Editing a nanobody against an Omp19 domain protein from Sphingomonadaceae

The surface this nanobody covered was made of a helix, several strands and their neighbouring loops, with aromatic side chains lying among charged ones. It belonged to an alkaline proteinase inhibitor/outer membrane lipoprotein Omp19 domain-containing protein from Sphingomonadaceae, and the sequence here may be just one domain of it. All the structures and binding outcomes below were computed, and none came from an experiment.

Target sequence: MMRVRYVAGILLALAATPAAARPASEIERYYLGRYVVKTEDSARTVCRAEIAWADDVGGEFVATGCGAVPAIAESARWFFDEDKGEVRFEDPLHKSRFRLRETDAGFIAILPDESRYWFENAPKPASKPARRARRRS

Starting nanobody: QVKLQESGGGLVQPGESLTLSCAVSVRISSIAVLGWYRQAPGKQREMVASILTLRFTKYLDSVKGRFTVSRDNTKNTVKLQMNSLKPEDTAIYYCNAKGREGDDIVQYWGQGTQVTVSS

Numbering runs sequentially along each chain, with no antibody scheme. At the start, the binder's CDR1 lay against the target helix at Ile27 and Tyr30. CDR2 covered the target's Phe80 and the stretch from Glu82 to Gly85, and reached its Glu102. CDR3 ran from that same helix to the target's Tyr35, Phe107, Asn121 and Lys124. Each step was made on, and compared with, the best design so far, which I call the working design.

The first step, F56R/I105Q, likely made the binder much looser than the working design. The binder's Phe56 in CDR2 had rested on the target's Lys84 and Gly85, and its Ile105 in CDR3 on the target's Tyr30 and Phe107. The variant had no reliable pose. Both edits traded a hydrophobic side chain for a polar one, which plausibly spoiled the packing, but their effects could not be separated.

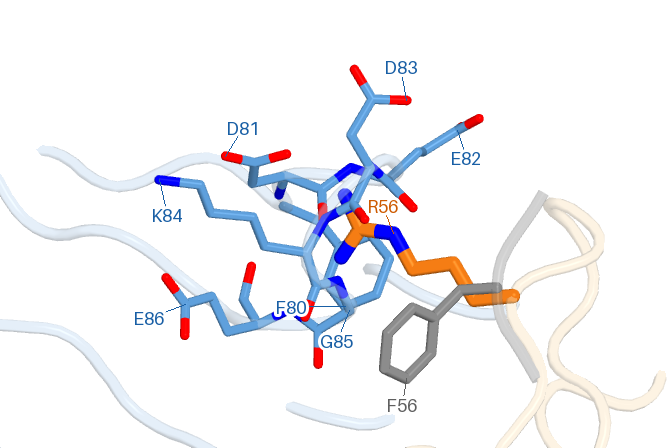
F56R beside target residues Phe80 to Glu86, with the old side chain in gray, the new one in orange and the target's residues in blue. Dashes in these pictures mark polar contacts in a single prediction; some don't hold up in repeat predictions, and the text doesn't count them.

With S29K, the predicted hold on the target was neither firmer nor looser. The binder's Ser29 in CDR1 only grazed the target's Glu26, and lysine did the same. An opposite charge nearby did not produce a salt bridge, and the working design stayed as it was.

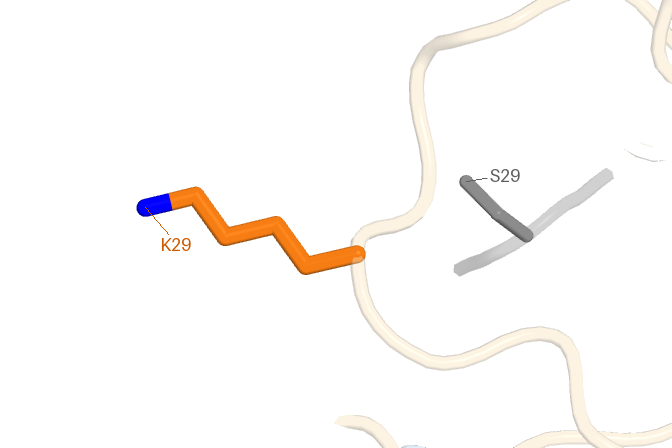
S29K in close-up, with no target residue near enough to be drawn.

From what the model said, T53V/K58Y likely diminished binding. In CDR2, Thr53 had lain against the target's Phe80 and Glu82, whereas valine touched Ile27. The binder's Lys58 had hydrogen bonded to the backbone of the target's Glu102, and tyrosine found no lasting partner. New packing by the binder's Met47 on the target's Asp104, and by its Leu54 on the target's Ile27 and Glu82, evidently did not make up for these changes.

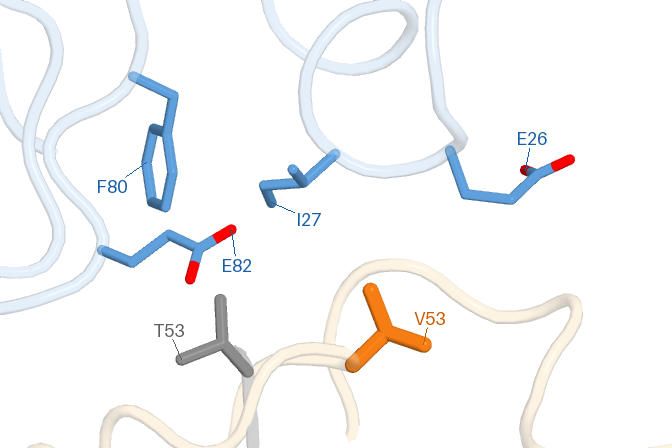
T53V with the target's Glu26, Ile27, Phe80 and Glu82.

Introducing I105T gave a predicted decline in binding. The binder adopted a different pose, in which Thr105 hydrogen bonded to the target's Lys84, away from the Tyr30 and Phe107 that isoleucine had covered. I inferred that the larger, fully hydrophobic side chain helped seat CDR3 on those rings.

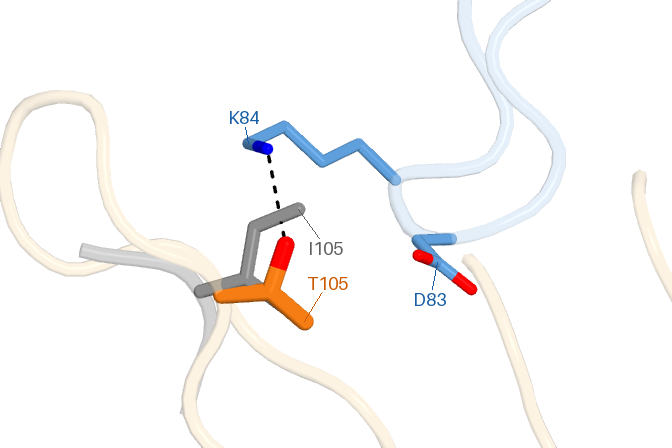
I105T with the target's Asp83 and Lys84.

The F56W variant was predicted to engage the target less strongly than the working design did. Tryptophan kept the packing on the target's Lys84 and Gly85 and extended it to Asp83. The contacts alone did not explain the decline, though the larger ring may have fitted this loop less comfortably.

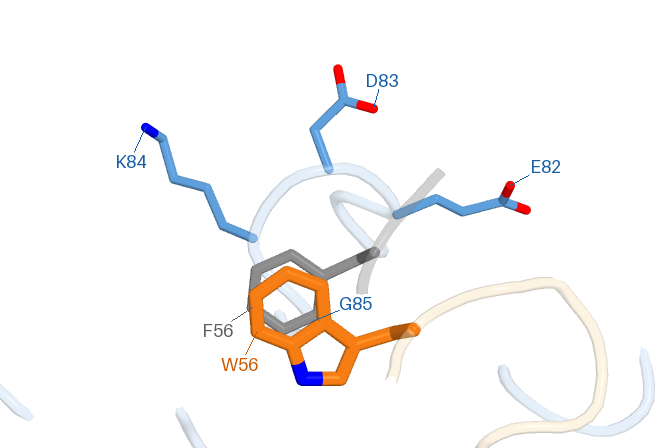
F56W against the target's Glu82, Asp83, Lys84 and Gly85.

R100S likely made for a far looser binder. Arg100 in CDR3 had packed along the target's Arg29, Tyr30 and Leu32, while hydrogen bonding to the backbone of Tyr30 and Leu32 and to Tyr35 and Asn121. Arginine can do all this because it carries several hydrogen bond donors at the end of a long stalk. Serine has neither that reach nor that many donors, which probably explained why no dependable pose emerged.

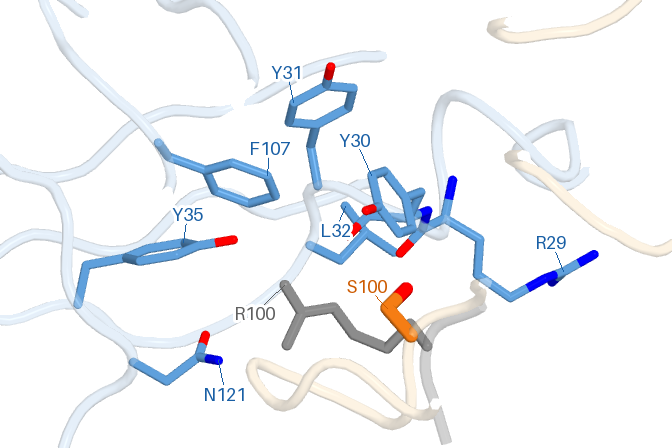
R100S among the target's Arg29, Tyr30, Leu32, Tyr35 and Asn121.

Judged against the working design, the modelled hold of A32L was much looser. The binder's Ala32 in CDR1 had set its methyl group against the target's Ile27 and Tyr30, and with leucine the complex could not be placed with confidence. The likely reading was that the helix came too close to leave room for a branched side chain.

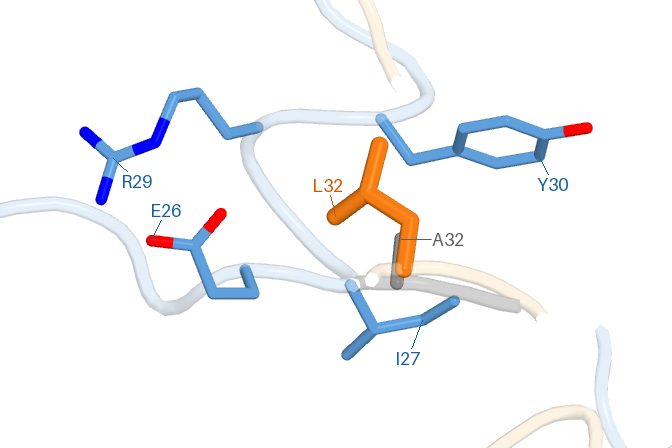
A32L next to the target's Glu26, Ile27, Arg29 and Tyr30.

According to the model, L52W sharply diminished binding. Leu52 in CDR2 had only brushed the target's Ile27, Tyr31, Phe80 and Gly85. Such light contact can look like a cavity waiting to be filled, but the tryptophan variant had no trustworthy pose, suggesting that the space could not take an indole ring.

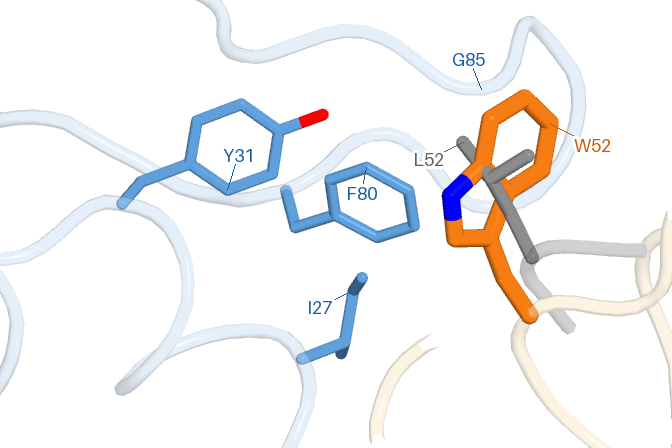
L52W with the target's Ile27, Tyr31, Phe80 and Gly85.

Introducing D104G brought a predicted improvement in binding. The binder's Asp104 in CDR3 had formed a salt bridge with the target's Lys124, and glycine made no persistent contact, so the contacts did not account for the gain. Exposed salt bridges are often worth little, and glycine may have let the loop bend more easily. D104G was carried into the working design.

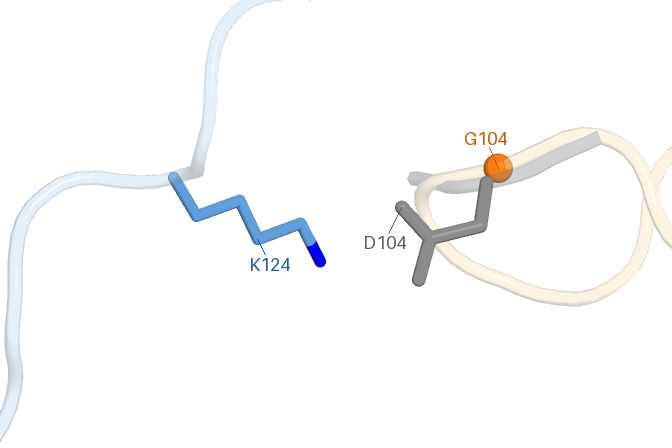
D104G near the target's Lys124.

Tried again on this background, F56W was predicted to engage the target far less strongly than the working design. Tryptophan still lay on the target's Lys84 and Gly85, and the binder's Leu52 gained packing on Ile27. However, the binder's Thr53 came off the target's Phe80, and its Arg55 lost a salt bridge to the target's Asp83. The bigger ring seemed to keep its own contacts at its neighbours' expense.

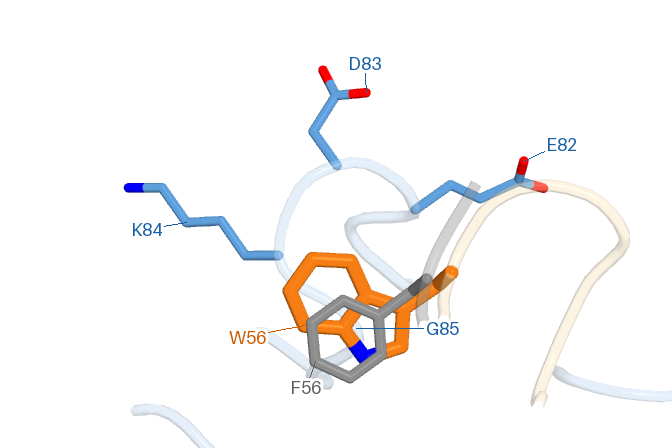
F56W beside the target's loop residues Glu82 to Gly85.

V33T/T53Y likely left the binder much looser. The binder's Val33 in CDR1 had packed on the target's Tyr30, and its Thr53 on Phe80 and Glu82, but the variant yielded no convincing pose. Threonine put a hydroxyl into a hydrophobic contact, while tyrosine added considerable bulk to CDR2. Either could have been responsible.

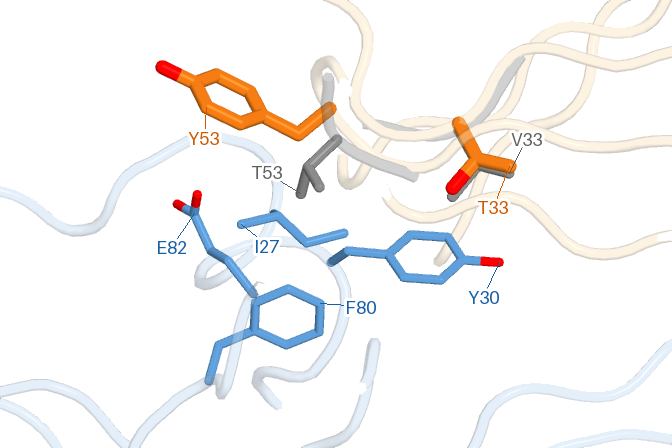
T53Y and V33T with the target's Ile27, Tyr30, Phe80 and Glu82.

With L54E/T57S, the computed hold on the target was firmer. Neither CDR2 position kept a steady contact, before or after. Elsewhere, the binder's Thr53 gained a hydrogen bond to the backbone of the target's Glu82 and its Met47 packed on the target's Asp104, while its Asp103 stopped packing on the target's Lys124. The benefit was probably indirect, perhaps through the shape of CDR2, and could not be assigned to one edit. Both joined the working design.

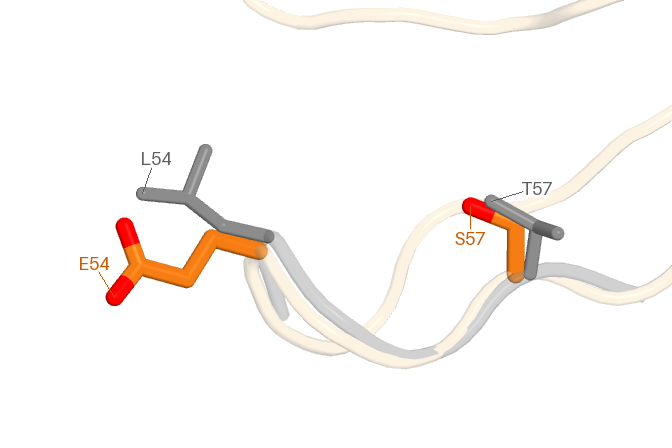
L54E and T57S, with no target residue close enough to be shown.

By the model's account, T53V/R100L greatly diminished binding, and no reliable pose remained. Valine lacked the hydroxyl of the binder's Thr53, which by then both packed on and hydrogen bonded to the target's Glu82. Leucine could not reproduce the side-chain hydrogen bonds of the binder's Arg100 around the target's Tyr30, Leu32, Tyr35 and Asn121. That fitted the R100S result, although the paired edit prevented a clean attribution.

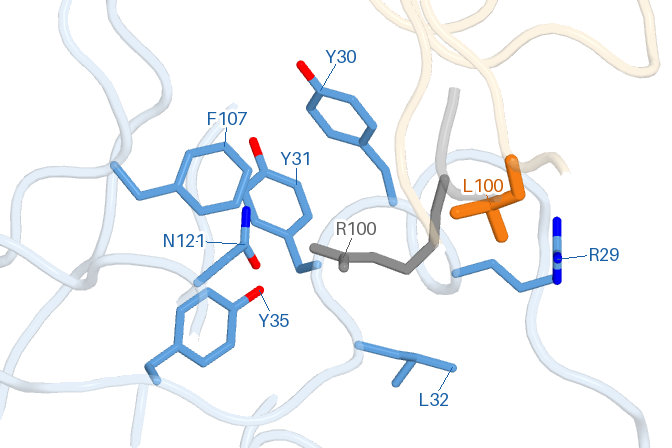
R100L among the target's Arg29, Tyr30, Leu32, Tyr35 and Asn121.

Introducing A32T/K58T produced a steep predicted decline in binding, with no credible pose. The binder's Ala32 had been tucked against the target's Ile27 and Tyr30, and its Lys58 had held the target's Glu102 by a salt bridge as well as a backbone hydrogen bond. Threonine may have been too bulky at the first site, too short and uncharged at the second, or both.

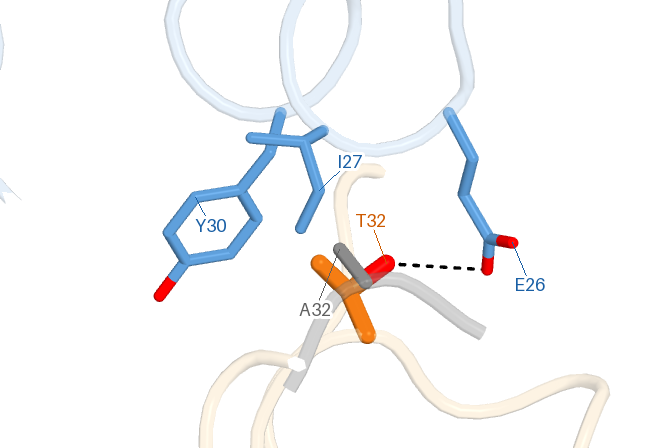
A32T against the target's Glu26, Ile27 and Tyr30.

The S30G/D103E variant was expected to engage the target about as strongly as the working design. Glycine, like the binder's Ser30 in CDR1, merely skimmed the target's Glu26. In CDR3, Asp103 had packed on the target's Pro123 and hydrogen bonded to the backbone of Lys124, whereas the longer glutamate formed a salt bridge with the target's Arg34. It looked like an even trade, and neither edit was kept.

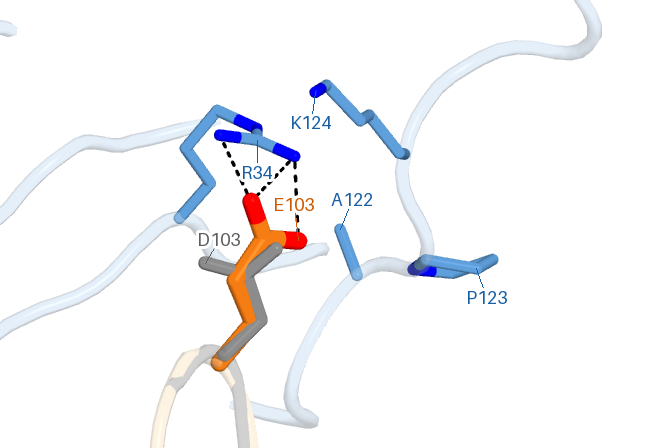
D103E with the target's Arg34, Ala122, Pro123 and Lys124.

V33L/F56L likely made the binder far looser, and its position on the target became uncertain. Leucine lengthened the binder's Val33, which had sat on the target's Tyr30, and replaced the flat ring of Phe56, which had lain on the target's Lys84 and Gly85. Both sites stayed hydrophobic, so shape presumably mattered at one or both.

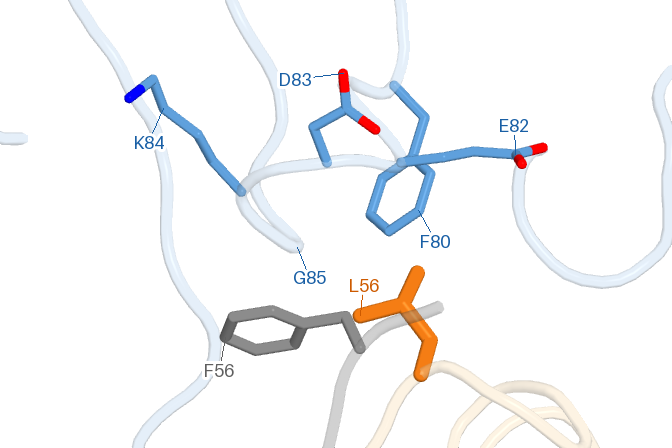
F56L with the target's Phe80 and Glu82 to Gly85.

Judged against the working design, T53G/R55H had a firmer predicted hold. Glycine gave up the packing of the binder's Thr53 on the target's Phe80 and Glu82, along with its hydrogen bond, and only grazed Ile27 and Glu82. His55 exchanged arginine's salt bridge with the target's Asp83 for a hydrogen bond from its own backbone to Glu82. The binder's Phe56 spread onto Asp83, while its Met47 left the target's Asp104. Together the edits may have let CDR2 settle closer to the target loop, and both entered the working design.

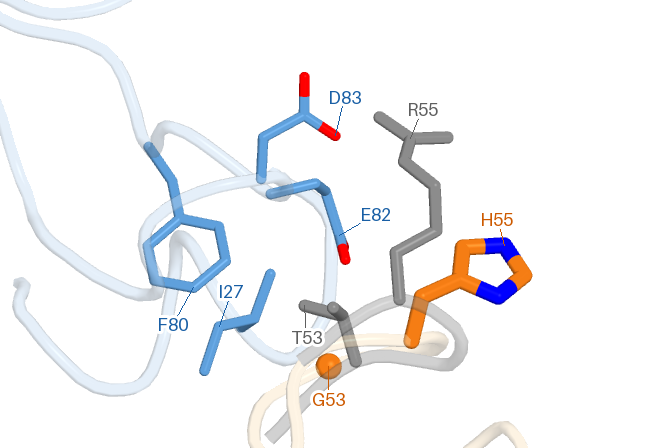
T53G and R55H with the target's Ile27, Phe80, Glu82 and Asp83.

From what the model said, F56H/I105L likely reduced binding. The binder's His56 kept the target's Lys84 and Gly85 and hydrogen bonded to the backbone of Glu82, but lost Asp83. Its Leu105 kept the target's Tyr30 and Phe107 and added Asn121, and its Leu52 gained packing on Phe80 and Gly85. Meanwhile the binder's Ala32 slipped off the target's Ile27, and Arg100 off Arg29. Those losses along the helix may have outweighed the gains, and neither edit was kept.

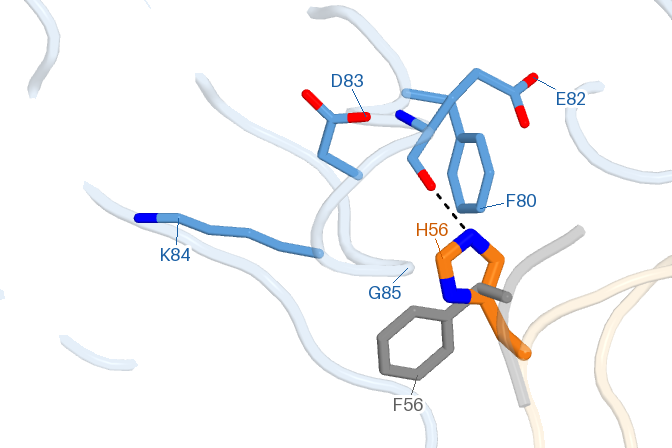
F56H beside the target's Phe80 and Glu82 to Gly85.

The best design overall carried T53G/L54E/R55H/T57S/D104G. It was predicted to bind far better than the starting nanobody, and its interface was modelled with confidence.

Final nanobody: QVKLQESGGGLVQPGESLTLSCAVSVRISSIAVLGWYRQAPGKQREMVASILGEHFSKYLDSVKGRFTVSRDNTKNTVKLQMNSLKPEDTAIYYCNAKGREGDGIVQYWGQGTQVTVSS

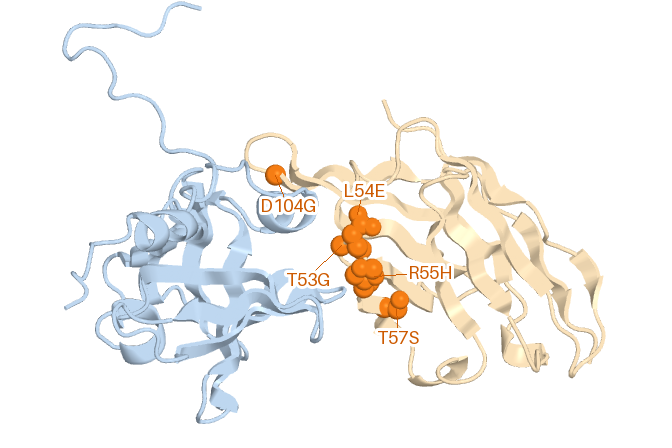
The whole final complex, with the target in pale blue, the binder in pale orange and the side chains that differ from the start as orange spheres.

The predictions favored a binder built around the target's Tyr30. That meant a small Ala32 against the helix, with Val33 and Lys98 also on the ring, and a hydrophobic Ile105 spanning the target's Tyr30 and Phe107. They favored the binder's Arg100 for hydrogen bonding to the helix end, Tyr35 and Asn121, and its Lys58 and Lys98 for pairing with the target's Glu102. The evidence was most direct for Ala32, Arg100 and Ile105, each edited alone. Val33 and Lys58 were changed only in pairs, and Lys98 never was.

At the target's Glu82 to Gly85 loop, the predictions favored Phe56 over every replacement tried, in a CDR2 with glycine at 53 and with the backbones of Glu54 and His55 hydrogen bonding to Glu82. They also favored glycine at binder position 104, and the binder's salt bridges to the target's Asp83 and Lys124 appeared dispensable. What they argued against was extra bulk at binder positions 32, 52 and 56, a small polar residue at 105, and any loss of the arginine at 100.